The starting design was a 92-residue helical minibinder set against head decoration protein D of bacteriophage lambda. A loop and three helices lay across the target's strands and neighboring loops.

Target sequence: MGTVFYEGTHRGEFIEAELPDNLSRDSVLILSGQSLKAGHVLGKILVGATAVAVAAAGNTGNGVMGAITVGAAAANGIYQLVIVGAAANAGVFEVEGPDGKIIGTGNVAAAFNASGLQFTLADGATDFKEGDRFTITVSAGTAKYKEWNPASTDGSQNACAISYDAVDATGGDTPGVIVDHECRALTGSLVWFSGATTNQIAMGLSQLATHRIKGV

Starting binder: MKYSEEEIEAALKNLSGNNSEVFLKEALGFSDERVEKLYKSSKDVIELLRKYRERLREIRDKFLKDDIDLETLYKEYEDTKKDIKDFLKKFE

Computed backbone of the complex, before any changes:
Amino acid sequence: MGTVFYEGTHRGEFIEAELPDNLSRDSVLILSGQSLKAGHVLGKILVGATAVAVAAAGNTGNGVMGAITVGAAAANGIYQLVIVGAAANAGVFEVEGPDGKIIGTGNVAAAFNASGLQFTLADGATDFKEGDRFTITVSAGTAKYKEWNPASTDGSQNACAISYDAVDATGGDTPGVIVDHECRALTGSLVWFSGATTNQIAMGLSQLATHRIKGV
Amino acid sequence: MKYSEEEIEAALKNLSGNNSEVFLKEALGFSDERVEKLYKSSKDVIELLRKYRERLREIRDKFLKDDIDLETLYKEYEDTKKDIKDFLKKFE
């Protein structure tokens, strides 16, 4: 007659230490289609984020801003694109974020991709001149959480939280509780994307550490 | 020198995040027309605005590290605003 053992990961079993009074925890939306276990490593996506670009009235160049794709790394607010180097059928621009930092440099007619903002500023019949500007207003969408996947490009490739409970979101967007800061987590109790390599998991742990979620 | 809570809050707001054009309009009170003229006048304006914005971010960062107090933050912020205004008078 053998001994019956009960084994399983329960809510919060991965937590060695966290801030008192559940201060490390937040209520969030888990993306439709997800089926999460307690301890699942998560990434964040922004659903429904939009961006609108407006050329300054005094621009010399008449090139048009192409479609703008907004990713999870983008900030809500007003960006400024300024032409800083003029050239025939070309141009160098800088993009200043809503916090005043330069998020990247780009070239007219070439893809720009930095800090979650992707677009191509087309050249026009009239070339851009230094000081020509565009204002890009980003309205960040709704943050939703899904399984971390290092191969993703939607923002969920960046580990940022751990599911406190199991969550069945297969029927639609579902409220869930996450741990998203100031936690020591038992790495043996975490649930990772099944396709992740050992090195990708190490990267995921490093990503969690930037949120002060430390694997032990 | 003692500063009002309102002055400090305004300084912190303007140090925390606006792109350069918004800063010119909201912190310095420039009109849309003046901002346009400034950006069109010289790339020296763009480069100087970048340098002063970096200086403003450095003031904010020192404060957040507890390296300076609120009184010093406000003084350095106001000094920087004055320097920006004085420089930009050349392009009126």

All structures and binding outcomes here were estimated by computation, and none was measured.

The binder's Asn18 to Glu21 formed hydrogen bonds with the target's Ile78, Gln80, Glu96 and Pro98. In the binder's third helix, Tyr39 lay on target Val82, while Glu36 and Lys40 paired with target Arg133 and Asp132. The long fourth helix reached target Glu94 and Lys101.

The first design, p.Arg60Leu/p.Phe63Trp/p.Leu64Gln, improved predicted binding and became the best design so far. None of these fourth-helix positions touched the target steadily, before or after. Elsewhere, binder Lys40 gained packing on target Gly131 and binder Lys43 lost it on target Glu130, shifts that hardly explained the result.

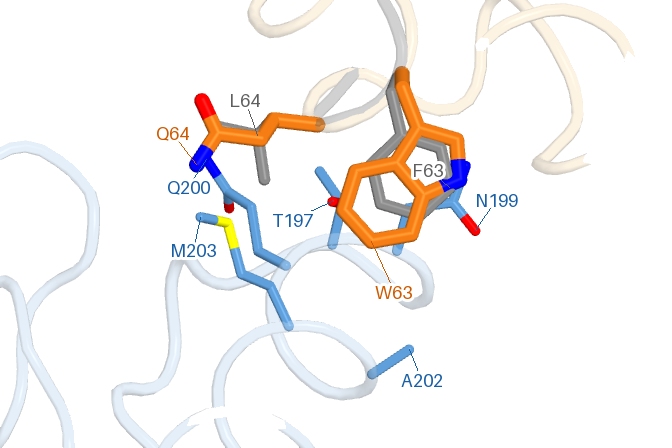
The p.Phe63Trp/p.Leu64Gln edits near target Asn199, Gln200 and Met203, with the old binder overlaid on the new pose, old side chains gray, new ones orange and target residues blue. In every panel, a dashed line is a polar contact in that particular model; the description keeps to bonds found in a majority of the models.

With p.Ser20Glu/p.Lys43Arg, predicted affinity was far lower, and the binder could not be placed reliably. Its Ser20 had hydrogen-bonded to target Glu96 through both backbone and side chain, whereas Lys43 only grazed the target. A glutamate facing Glu96 probably brought like charges together.

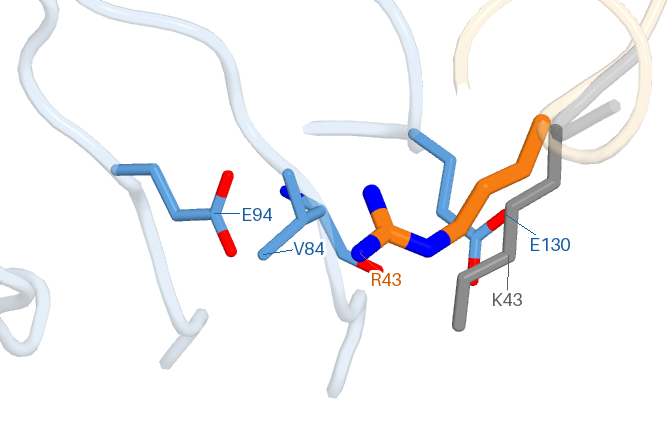
The p.Lys43Arg edit beside target Val84, Glu94 and Glu130.

Next, p.Leu12Gln/p.Arg57Asn/p.Gln64Trp came out behind in the prediction. Binder Arg57 had bonded to the backbone of target Asp99 and packed on Lys101; the shorter asparagine kept only the packing. Positions 12 and 64 made no steady contact, but their part could not be excluded.

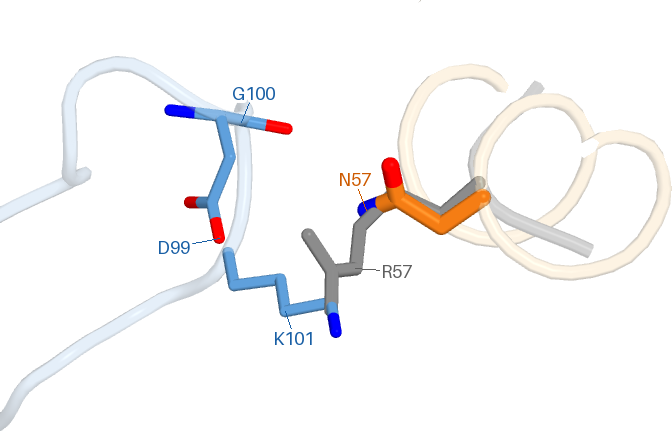
The p.Arg57Asn edit with target Asp99, Gly100 and Lys101.

The predicted effect of p.Glu21Leu/p.Lys40Pro was strongly negative, leaving no dependable pose. Binder Glu21 had engaged target Gln80 and Arg133, and Lys40 had bonded to Gly58 and paired with Asp132. Neither replacement could supply those polar side-chain contacts, and proline may also have distorted the third helix.

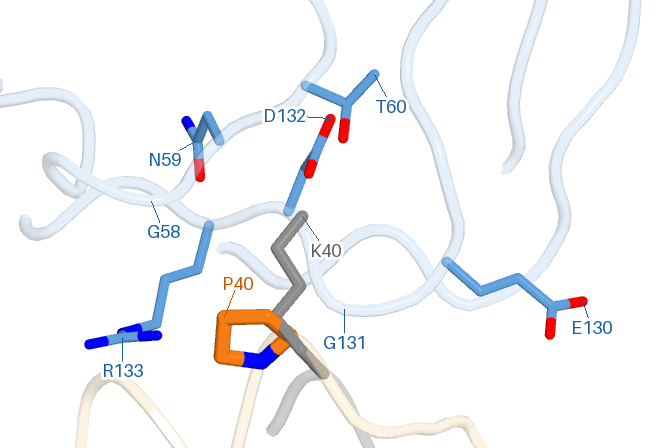
The p.Lys40Pro edit among target Gly58, Gly131 and Asp132.

Predicted binding was reduced by p.Asn18Lys/p.Glu36Phe/p.Trp63Ser. Binder Lys18 kept the backbone bond to target Pro98 and added one to Gly100, while position 63 stayed out of steady contact. Phe36 still packed on target Gly58 but could not pair with Arg133, and binder Lys40 lost its bond to Gly58. Those polar losses may have outweighed the gain.

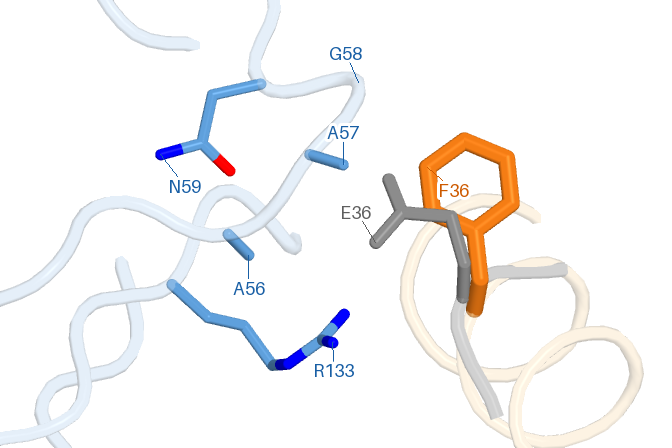
The p.Glu36Phe edit near target Gly58 and Arg133.

The design carrying p.Asn18Ile/p.Asn19Trp was predicted to bind much more weakly, with its placement uncertain. Binder Asn18 had bonded through its backbone, but Asn19 had used its small amide to reach the backbone of target Ile78 while packing on Gln80 and Glu96. Tryptophan was plausibly too bulky there.

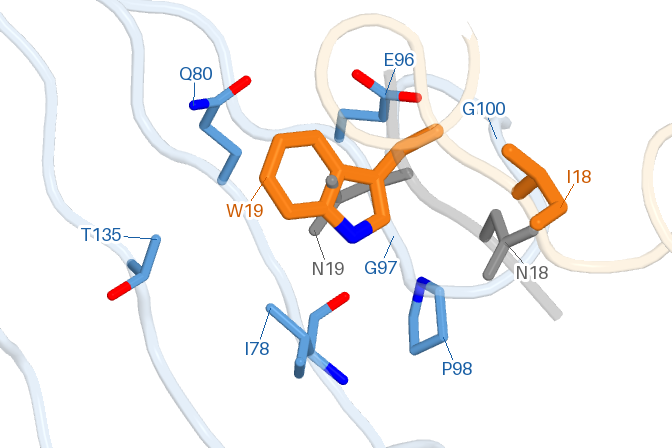
The p.Asn18Ile/p.Asn19Trp edits with target Ile78, Gln80, Glu96 and Pro98.

For p.Leu12Asn/p.Asn19Thr/p.Gln64Thr, predicted affinity was lower. Binder Thr19 packed on target Ile78, Tyr79 and Gln80 but lacked asparagine's hydrogen bond. With no steady contacts at positions 12 and 64, that missing bond was the likeliest cause.

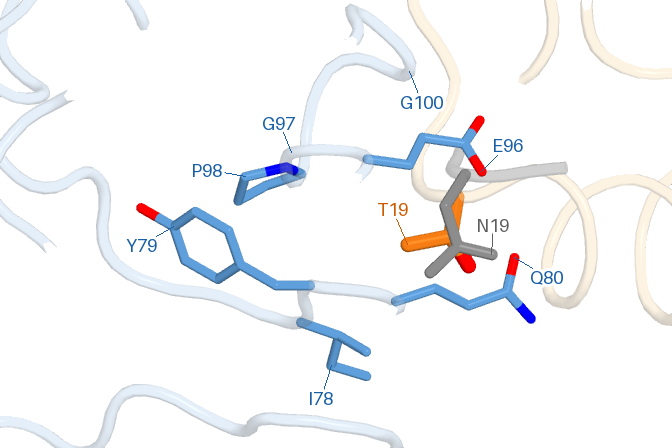
The p.Asn19Thr edit against target Ile78, Tyr79 and Gln80.

Then p.Lys40Asn/p.Arg53Trp/p.Gln64Ser fell far behind in the prediction and yielded no trustworthy complex. Binder Lys40 had paired with target Asp132, Arg53 had bonded to the backbone of Asp99, and Gln64 had made no steady contact. Removing two long, positive side chains near acidic residues may have cost the binder its grip.

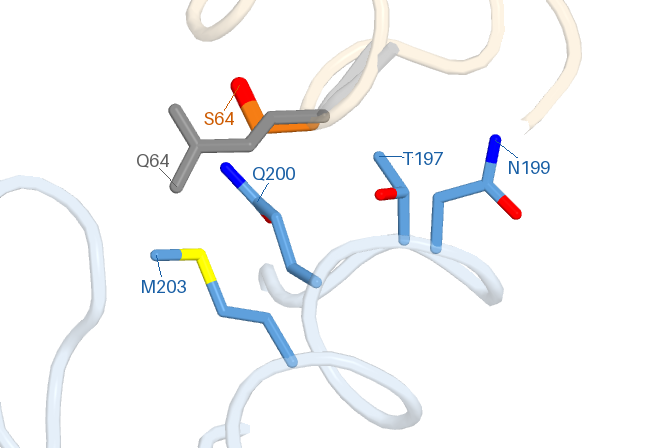
The p.Gln64Ser edit, laid onto the earlier pose, near target Thr197, Asn199 and Gln200.

Predicted binding dropped sharply with p.Glu21Ser/p.Val22Lys/p.Arg57Lys, and no pose was convincing. The edits disturbed binder Glu21's links to target Gln80 and Arg133, Val22's packing on Ile78, and Arg57's hold on Asp99. Placing a charge against hydrophobic Ile78 was one plausible, though not isolated, cause.

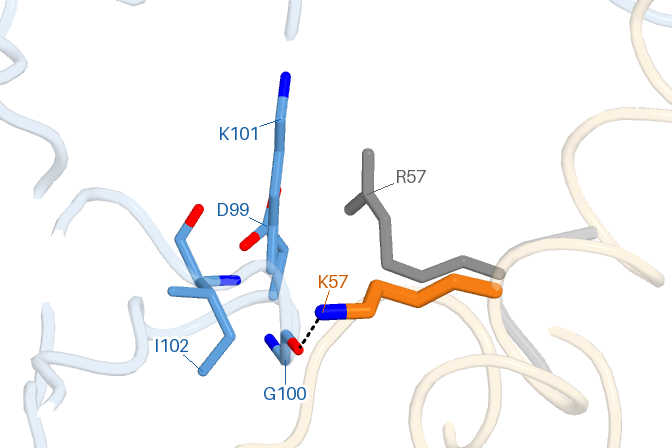
The p.Arg57Lys edit beside target Asp99 and Lys101.

The predicted effect of p.Asn18Glu/p.Lys43Arg/p.Arg57Tyr was negative. Binder Glu18 lost the backbone bond to target Pro98, and Tyr57 packed on Asp99 and Lys101 without a hydrogen bond. Arg43 gained packing and a bond at target Val84. Because a pose survived with Arg43, the earlier collapse pointed more firmly to p.Ser20Glu.

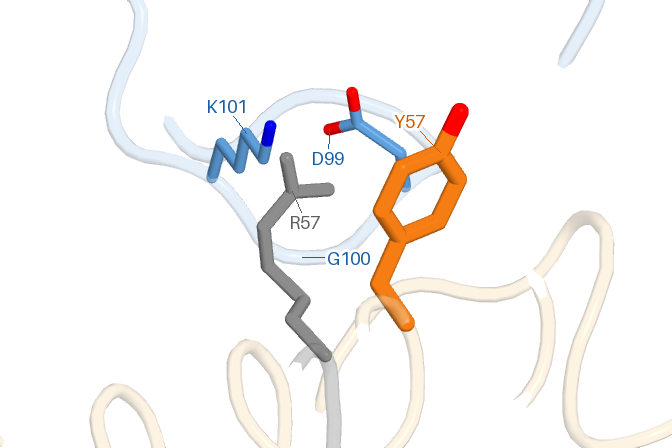
The p.Arg57Tyr edit with target Asp99, Gly100 and Lys101.

With p.Asn18Leu/p.Tyr39Leu/p.Ile46Pro, the binder was predicted to bind far more weakly and had no clear position. Its Asn18 had bonded to target Pro98, Tyr39 had bonded to Gln80 while covering Val82 and Arg133, and Ile46 had rested on Val82 and Val84. Leucine lacked tyrosine's ring and hydroxyl, and proline probably disrupted the fourth helix.

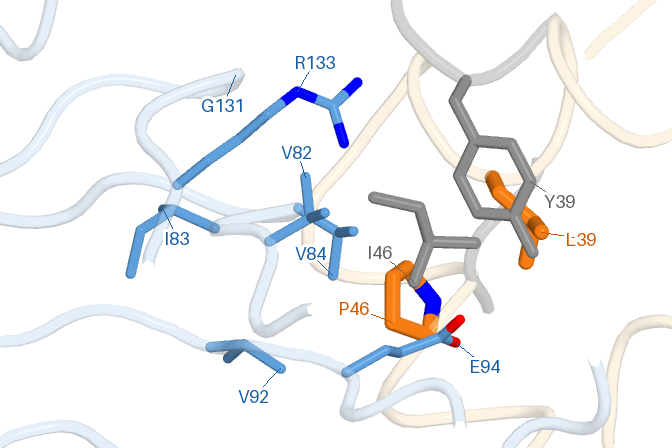
The p.Tyr39Leu/p.Ile46Pro edits over target Val82, Val84 and Arg133.

Predicted affinity was higher with p.Arg57Leu/p.Gln64Lys, which became the best design so far. Binder Leu57 gave up the bond to target Asp99 but kept packing on Lys101, so that bond appeared dispensable. Lys64 now reached target Thr210, and binder Arg53 packed on Gly100, although Tyr39 and Lys40 lost some packing. Less repulsion at Lys101 or the extended interface could have helped.

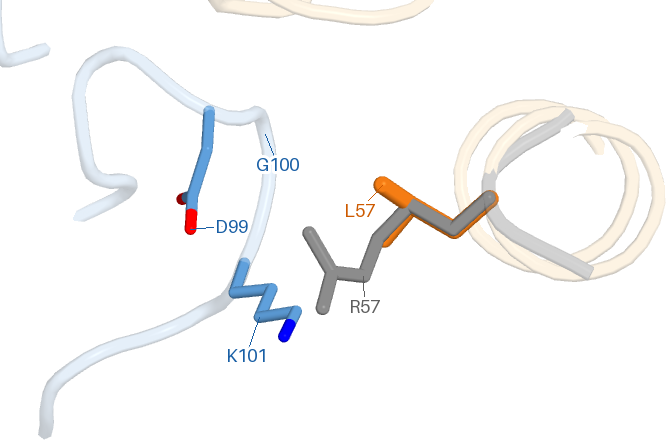
The p.Arg57Leu edit beside target Asp99 and Lys101, with the old binder overlaid on the new pose.

Against that design, p.Ser16Gly/p.Asn19Met/p.Trp63Tyr greatly reduced predicted binding and left the pose unresolved. Binder Ser16 had only brushed the target, but Trp63 by now packed on target Arg212 and bonded to it through its backbone. Methionine could not reproduce Asn19's bond to target Ile78, again a likely weakness.

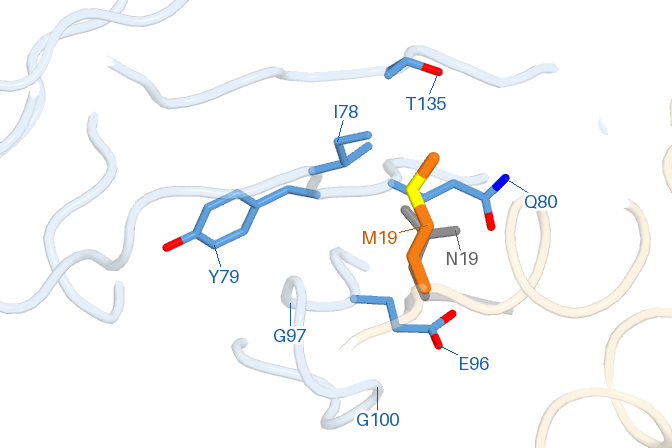
The p.Asn19Met edit, laid onto the earlier pose, near target Ile78, Gln80 and Glu96.

The p.Asn18Phe/p.Glu21Gly/p.Leu48Asn design came out ahead in the prediction and was carried forward. Binder Phe18 made backbone bonds to target Pro98 and Gly100, Gly21 bonded to Gln80 through its backbone, and position 48 stayed out of steady contact. Binder Val22 gained packing on target Ile78, Ile46 lost it on Val82, and Glu36 moved toward Ala56 and Ala57. Both salt bridges to target Arg133 disappeared, so neither seemed essential. Glycine perhaps allowed a closer fit, though no edit was tested alone.

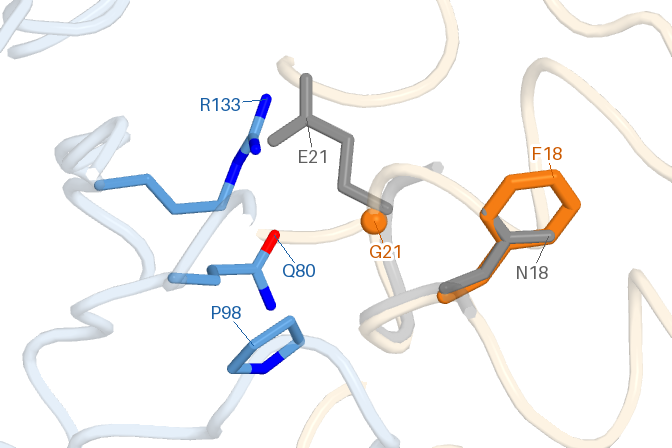
The p.Asn18Phe/p.Glu21Gly edits with target Gln80, Pro98 and Arg133.

For p.Asn19Gln/p.Lys40Glu/p.Trp63Phe, predicted affinity was much lower, with no credible pose. Glutamine lengthened the binder's amide at target Ile78, and phenylalanine shrank the ring against Arg212. Binder Glu40 put a negative charge where lysine had paired with target Asp132, probably turning attraction into repulsion.

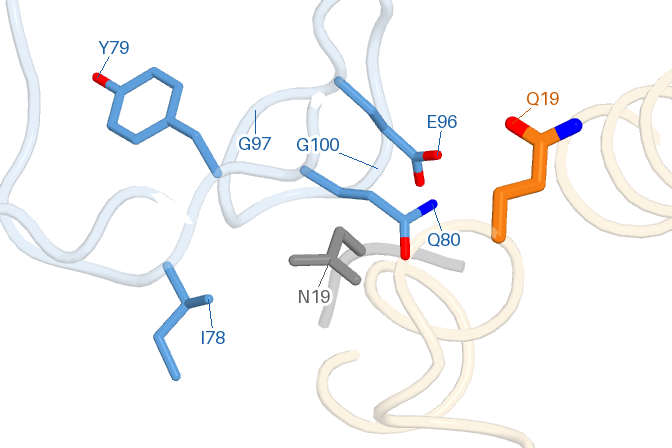
The p.Asn19Gln edit, laid onto the earlier pose, near target Ile78, Gln80 and Glu96.

The best design overall was therefore the fourteenth, carrying p.Asn18Phe/p.Glu21Gly/p.Leu48Asn/p.Arg57Leu/p.Arg60Leu/p.Phe63Trp/p.Leu64Lys relative to the start. Its predicted binding was greatly improved, and its interface was modelled with confidence.

Final binder: MKYSEEEIEAALKNLSGFNSGVFLKEALGFSDERVEKLYKSSKDVIENLRKYRERLLEILDKWKKDDIDLETLYKEYEDTKKDIKDFLKKFE

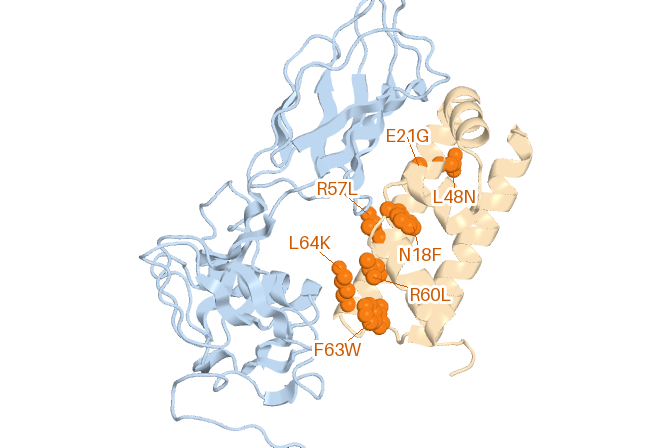
The final complex, with the target pale blue, the binder pale orange and side chains that differ from the start as orange spheres.

The predictions favored a binder with small polar side chains, Asn19 and Ser20, at target Ile78 and Glu96, flanked by backbone bonds from positions 18 and 21 and hydrophobic packing from Val22. They kept Tyr39 over target Val82 and positive Lys40, Lys43 and Arg53 opposite Asp132, Glu130 and Glu96. Binder Leu57 sat on target Lys101, while Trp63, Lys64 and Asp66 extended the interface to Thr210, Arg212 and Lys214.

They disfavored designs that replaced Asn19 or Lys40, put glutamate opposite the target's acids, or placed proline in a contacting helix. Since edits always came in groups, each preference remained an inference.